The starting design is a 75-residue minibinder made of one strand and three helices. Its strand pairs with a strand of the target, an Arc-like DNA binding domain-containing protein from Clostridia, while its helices lay nonpolar side chains against the target's helices.

Target sequence: MYYNEKRKAITAKYVKTHLDDIKIRVPKGEREKLKAVAAEMGMSMNQMFIKAVEEYIEKNYKPEAENKID

Starting design: SEEEVRISFAELMRSPLLQEIVARILRRNGLDPDDEEEFERMGRLLVREFPELIREVALEILAARRRAASASSSQ

Predicted structure:
């Protein structure tokens, strides 16, 4: 709880001052398909990506071999 | 023949789960996520790591939609 507040403040300062948005390249036409999927879910593309990333990591999180070995 | 998708980093970093994952990535790379002096290095690391993750997620979203469309057609 207290630790999360400190990290939240550091992250907010960090985002405000130095970080650009994340940019990825997809085949032509796929951007609109992703936007359409988000609209069907009642979300912005950012909201959909945040949720999908959380789910992806929960499903596919494996410690790297070095994590397991060390 | 590619186009660009832009994802708001500020919105991503408001997720507590993603903040924990980011902290793990930073610690693995020798950075302290609570250390303000590591601020610039943290930024360079995140710009490097998240685009590949986001691209993989984008591909999975489209694959899932394609599977859903196929299931509807098979009736």

Every structure and binding outcome here is computed, and none has been measured. Substitutions are always in the binder, and each mutant is made from and compared with the working design, the best one so far.

Problem: Binder E4 rests against target K23, and binder R55 hydrogen-bonds to the backbone of target R25. Does predicted binding rise after E4→G/R55→D?

Solution: No, it falls sharply, and the mutant has no reliable placement on the target. Glycine may loosen the strand, and aspartate cannot donate arginine's hydrogen bond, but the two effects cannot be separated.

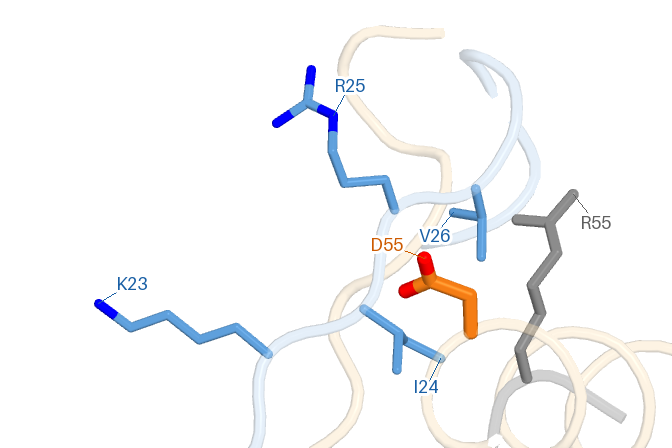
R55→D overlaid on the earlier pose near target I24 and R25, with the old side chain gray, the new one orange and target residues blue. Here and below, any dashes link polar atoms that lie close in one sampled model; some don't hold up in repeat predictions, and the text doesn't count them.

Problem: Binder A10 grazes target V15, while binder E52 has no lasting contact. Is it true that A10→D/E52→D would impair recognition?

Solution: True, predicted recognition is impaired, and the binding geometry becomes uncertain. Aspartate suits helices less well than either original residue, which may explain the loss at two such peripheral sites.

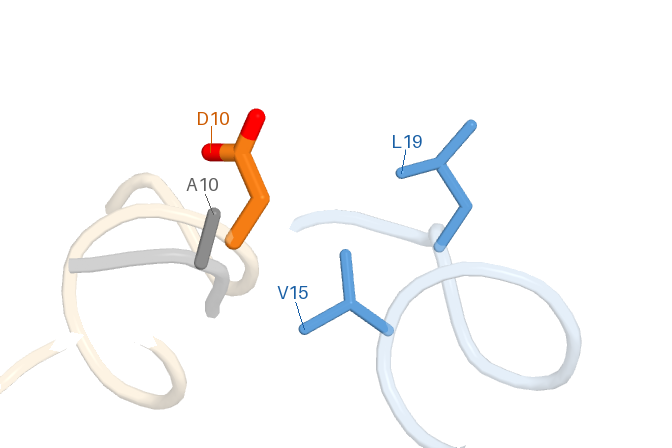
A10→D beside target V15 and L19.

Problem: Binder E36 forms a salt bridge with target K13, and binder L53 leans on target Y56. What does E36→D/L53→V mean for binding?

Solution: Reduced binding is predicted, with no dependable structure for the complex. Both side chains become shorter and may no longer reach their partners.

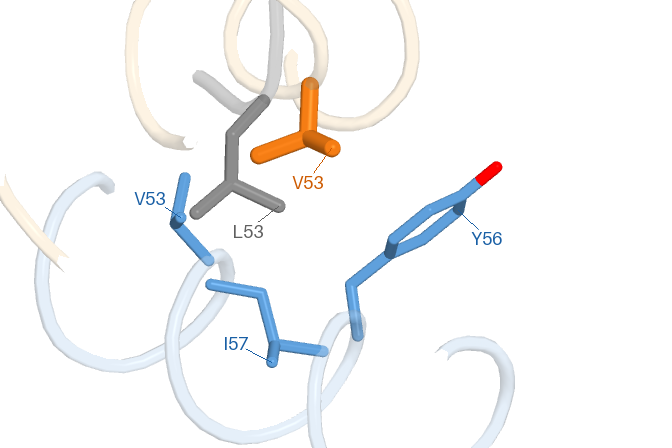
L53→V with target V53, Y56 and I57.

Problem: Binder P33 lies in a loop without a steady partner, while binder I54 nestles among target I22, I24 and F49. Should I expect P33→Y/I54→L to boost binding?

Solution: No, expect a decline. The mutant cannot be placed with confidence. Losing proline may relax the loop, or leucine's different branching may fit the nonpolar cluster poorly.

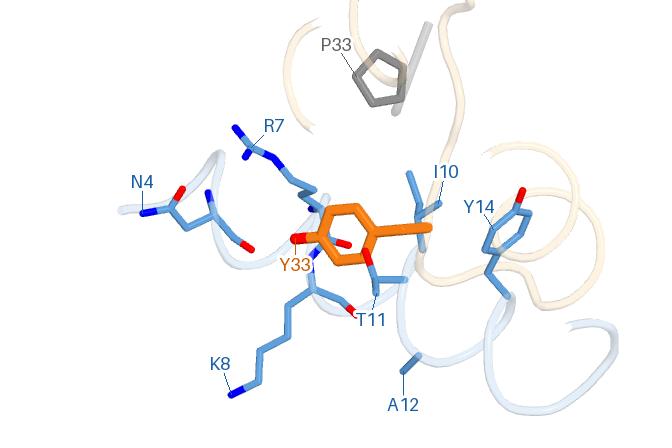
P33→Y overlaid on the earlier pose, with target R7, I10 and Y14.

Problem: Binder V5 pairs its backbone with target I24 and touches target I24, V26 and R31; binder V47 has no regular contact. Does predicted binding rise after V5→I/V47→R?

Solution: Yes, it rises, and this mutant becomes the working design. I5 keeps valine's contacts and also reaches target M45, while R47 only brushes target Y14 and H18. Elsewhere, binder E20 gains a salt bridge to target R7. Isoleucine's extra carbon plausibly fills spare nonpolar space, though R47 may share the credit.

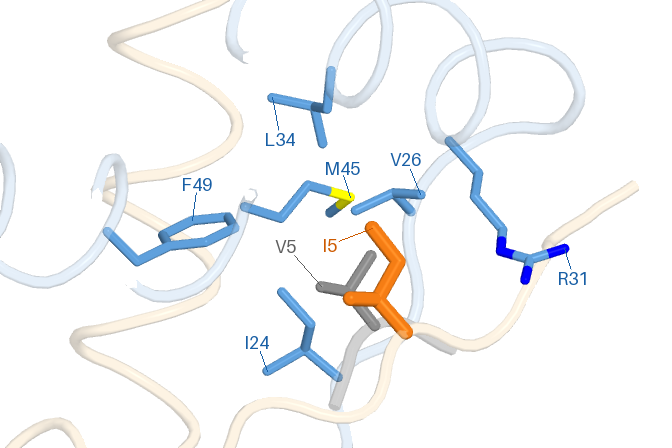
V5→I among target I24, V26, R31 and M45.

Problem: Binder F9 contacts target Y14 and I22, and binder L62 lies against target E30, K33 and L34. Is it true that F9→W/L62→M would impair recognition?

Solution: True, predicted recognition suffers badly, and no clear binding mode emerges. Tryptophan may be too bulky here, and flexible methionine may sit less firmly than leucine.

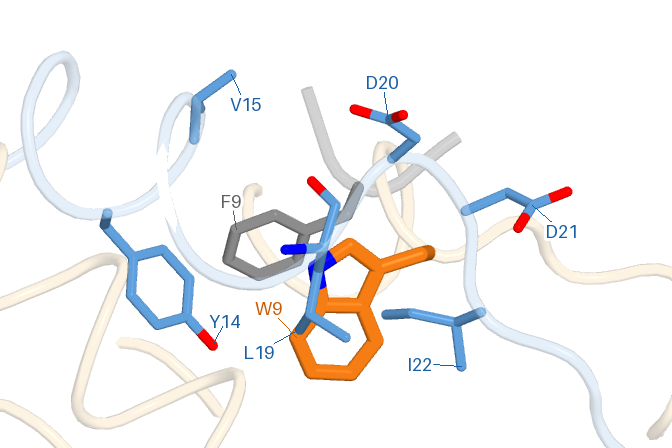
F9→W overlaid on the earlier pose near target Y14, L19 and I22.

Problem: Binder E11 hydrogen-bonds to target N46, and binder E36 touches target K13. How does E11→Q/E36→N affect binding?

Solution: Predicted binding is reduced, and the new contacts are unresolved. Replacing two acids with neutral amides may weaken attraction to the target's many lysines and arginines.

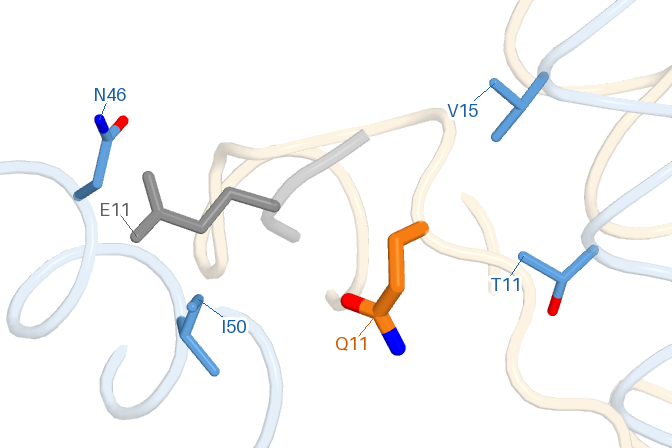
E11→Q overlaid on the earlier pose near target N46 and I50.

Problem: Binder S15 hydrogen-bonds to target E54, while binder Q19 touches target R7 and hydrogen-bonds to target T11. Should I expect S15→M/Q19→M to boost binding?

Solution: No, expect a steep decline, with no trustworthy placement. Methionine cannot stand in for either polar group, so lost hydrogen bonds are a likely cause.

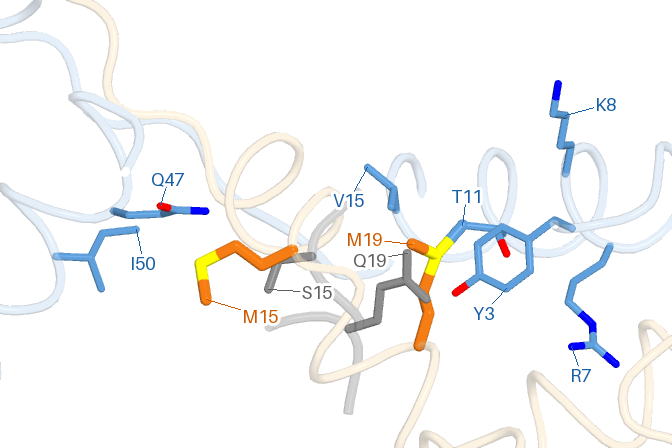
S15→M and Q19→M with target R7, T11, Q47 and I50.

Problem: Binder R55 touches target I24 and bonds to the backbone of target R25. Binder R65 lies on target V37 and forms a salt bridge with target E40. Does predicted binding rise after R55→Y/R65→I?

Solution: No, it drops a long way, leaving the complex ill defined. Arginine offers both a nonpolar stem and a charged tip, and these sites may need that combination.

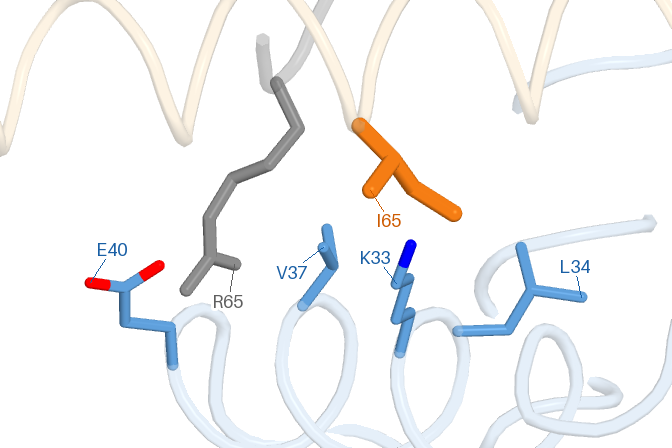
R65→I near target V37 and E40.

Problem: Binder F39 rests on target K13 and T17, while binder L45 makes no sustained contact. Is it true that F39→L/L45→F would impair recognition?

Solution: Not true; predicted recognition improves, and both substitutions join the working design. L39 meets target Y14, and F45 spreads across target I57, N60 and Y61. Binder L17 gains target Q47 and I50, although binder I5 loses its packing against target I24 and M45. The ring at 45 probably covers surface that leucine cannot reach, but it is not tested alone.

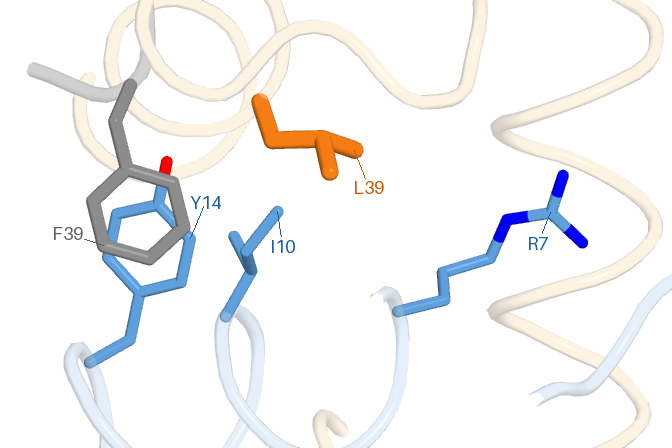
F39→L near target R7, I10 and Y14, with the old binder overlaid on the new pose.

Problem: Binder L12 sits against target N46 and I50, and binder E20, in the second helix, currently has no steady partner. What is the consequence of L12→F/E20→P for binding?

Solution: Greatly reduced binding is predicted. F12 keeps target I50 but loses target N46, and P20 makes no lasting contact. Binder L17 also slips off target I50. The ring may crowd its neighbours, while proline, lacking a backbone amide hydrogen, may disturb the helix.

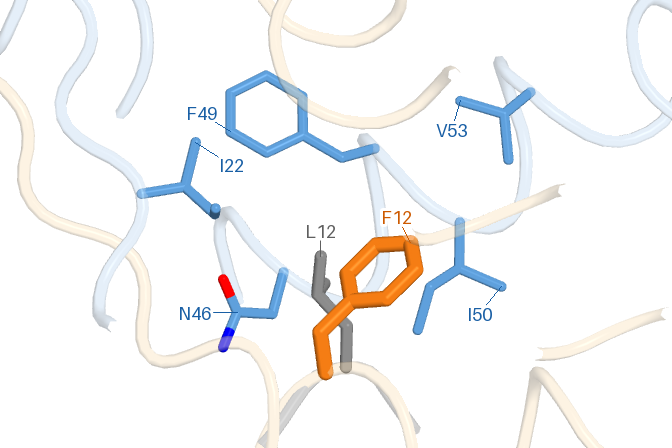
L12→F among target N46, F49 and I50.

Problem: Binder L39 touches target Y14, and binder A58 fits against target L34 and F49. Should I expect L39→I/A58→G to boost binding?

Solution: No, expect a decline. I39 contacts target R7 and I10 instead, while G58 scarcely reaches alanine's partners. Removing the methyl group probably leaves a gap and makes the helix less stable, though the change at 39 may contribute.

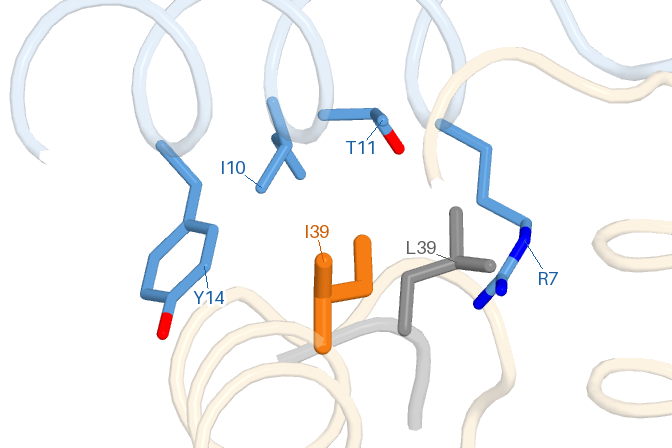
L39→I with target R7, I10 and Y14.

Problem: Binder E2 lies against target V26, while binder R41 touches target E66 and hydrogen-bonds to target N67. Does predicted binding rise after E2→D/R41→L?

Solution: No, it falls heavily, and the binder's position is uncertain. Leucine removes a positive charge and hydrogen-bond donor from a polar patch, which may be costly, as may the shorter acid on the strand.

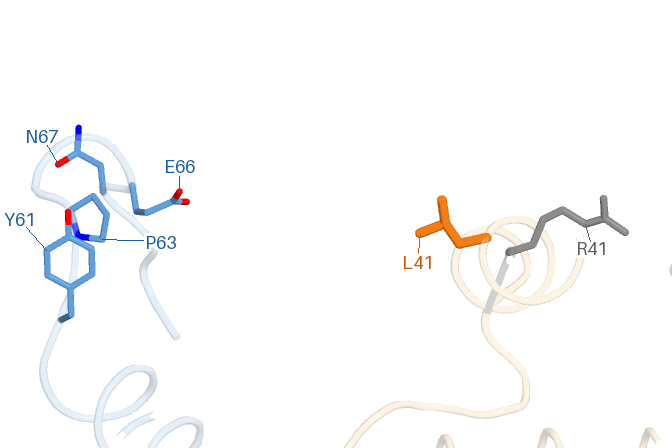
R41→L near target E66 and N67.

Problem: Binder I21 leans on target E54, and binder G43 just brushes target Y14. Is it true that I21→E/G43→Q would impair recognition?

Solution: True, predicted recognition weakens. Q43 gains a hydrogen bond to target T11 and settles against target Y14, but E21 puts a negative charge beside target E54. That repulsion may outweigh the added contacts.

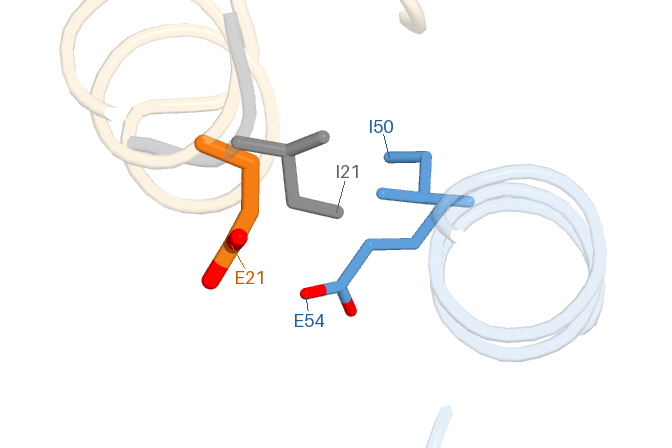
I21→E beside target I50 and E54.

Problem: Binder I7 pairs its backbone with target I22 and touches target F49, while binder F9 contacts target L19. What does I7→V/F9→L do to binding?

Solution: Enhanced binding is predicted, and the pair is carried forward. Both smaller residues keep those same partners, so local contacts do not explain the gain. Farther off, binder Q19 bonds to the backbone of target I10, which binder V22 now touches as well. Less bulk may let the second helix settle closer.

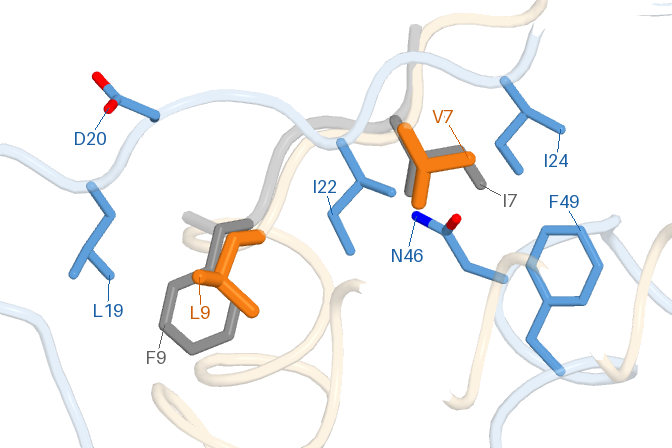
I7→V and F9→L with target L19, I22 and F49.

Problem: Binder R6 skims target D21 and I22, and binder L17 lies across target Q47, I50 and K51. Should I expect R6→V/L17→D to boost binding?

Solution: No, expect essentially no change, so the working design stays. D17 keeps only glancing contact, while V6 rests on target D21, binder L9 gains target I22 and binder M13 gains target Y14. Valine also suits strands, and the gains and losses may cancel.

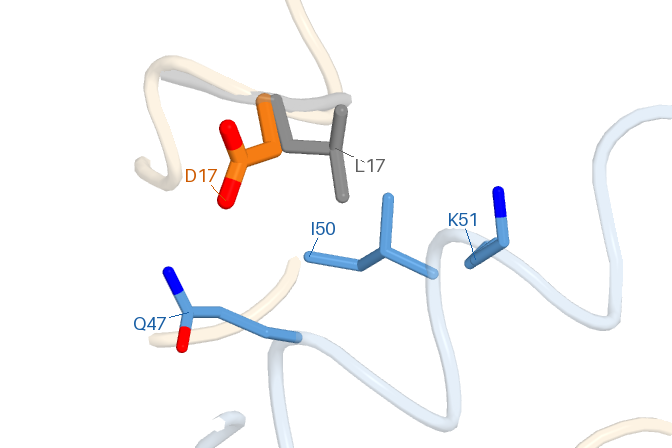
L17→D near target Q47, I50 and K51.

Problem: Binder L46 touches target I57, while binder E60 has no consistent partner. Does predicted binding rise after L46→V/E60→T?

Solution: No, it falls sharply. V46 still touches target I57 and T60 stays unengaged, but the binder shifts and its E2 loses a salt bridge to target R25. Both new residues branch close to the backbone, which may destabilise the long third helix.

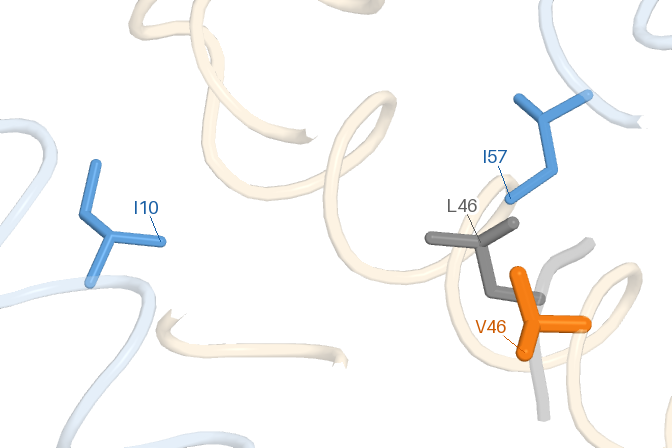
L46→V with target I10 and I57.

Problem: Binder L17 covers target Q47, I50 and K51, and binder G43 grazes target I10. Is it true that L17→A/G43→D would impair recognition?

Solution: True, and the predicted loss is large. The binder shifts, with A17 only skimming target E54 and D43 hydrogen-bonding to target Y14. Since losing L17 is tolerated in R6→V/L17→D, and the mutant carrying G43→Q also declines, a larger side chain at 43 is a plausible culprit, though not an isolated one.

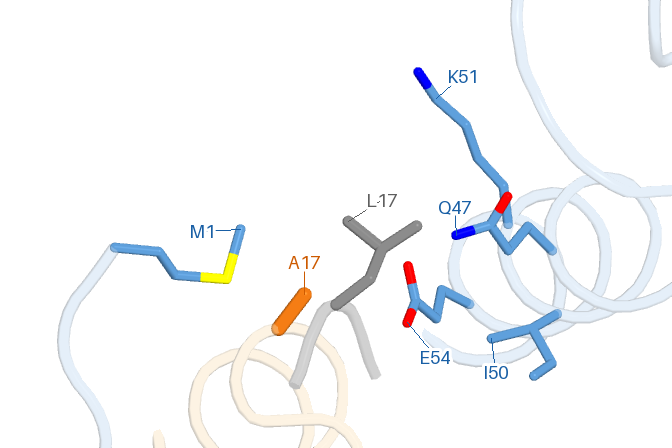
L17→A with target Q47, I50, K51 and E54.

Problem: Binder V22 contacts target I10, and binder R44 hydrogen-bonds to the backbone of target E66. How does binding respond to V22→F/R44→G?

Solution: Much weaker binding is predicted. F22 meets target I57 and Y61 instead, binder M42 loses target I57, and G44 holds no contact. The ring may displace existing packing, while glycine gives up a hydrogen bond and may soften the helix.

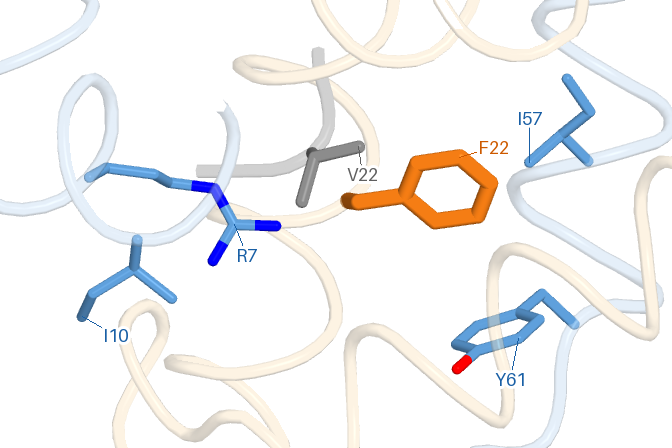
V22→F among target I10, I57 and Y61.

The best design overall carries V5→I/I7→V/F9→L/F39→L/L45→F/V47→R. It is predicted to bind far better than the start, and its interface is modelled with confidence.

Final design: SEEEIRVSLAELMRSPLLQEIVARILRRNGLDPDDEEELERMGRFLRREFPELIREVALEILAARRRAASASSSQ

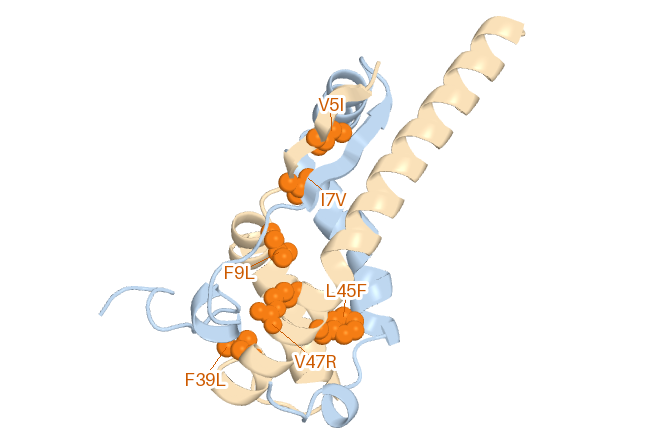
The final complex, with the target pale blue, the binder pale orange and side chains that differ from the start as orange spheres.

The predictions favor a binder whose strand pairs through E3, I5 and V7 with the backbone of target V26, I24 and I22. Around it they favor nonpolar side chains of moderate size: binder V7, I54, V57 and the small A58 surround target F49, binder L9 meets target L19, and binder L12 and L18 cover target I50. Binder V22 and L39 flank target I10, while binder I61 and L62 rest on target L34. An added ring appears welcome at binder position 45, against target I57 and Y61.

At the edges, the predictions favor long, complementary charged residues: binder E2, E20 and E36 opposite target R25, R7 and K8, and binder R24, R28, R48 and R65 opposite target E54, E58, E66 and E40. Binder Q19, R41, R44 and R55 also seem worth keeping.

Because the substitutions come in pairs, the warnings are inferences. The predictions lean against extra bulk at binder positions 9, 12, 22 and 43, an acid beside target E54, and nonpolar replacements for hydrogen-bonding residues. They also discourage introducing proline, glycine or residues branched near the backbone into the helices.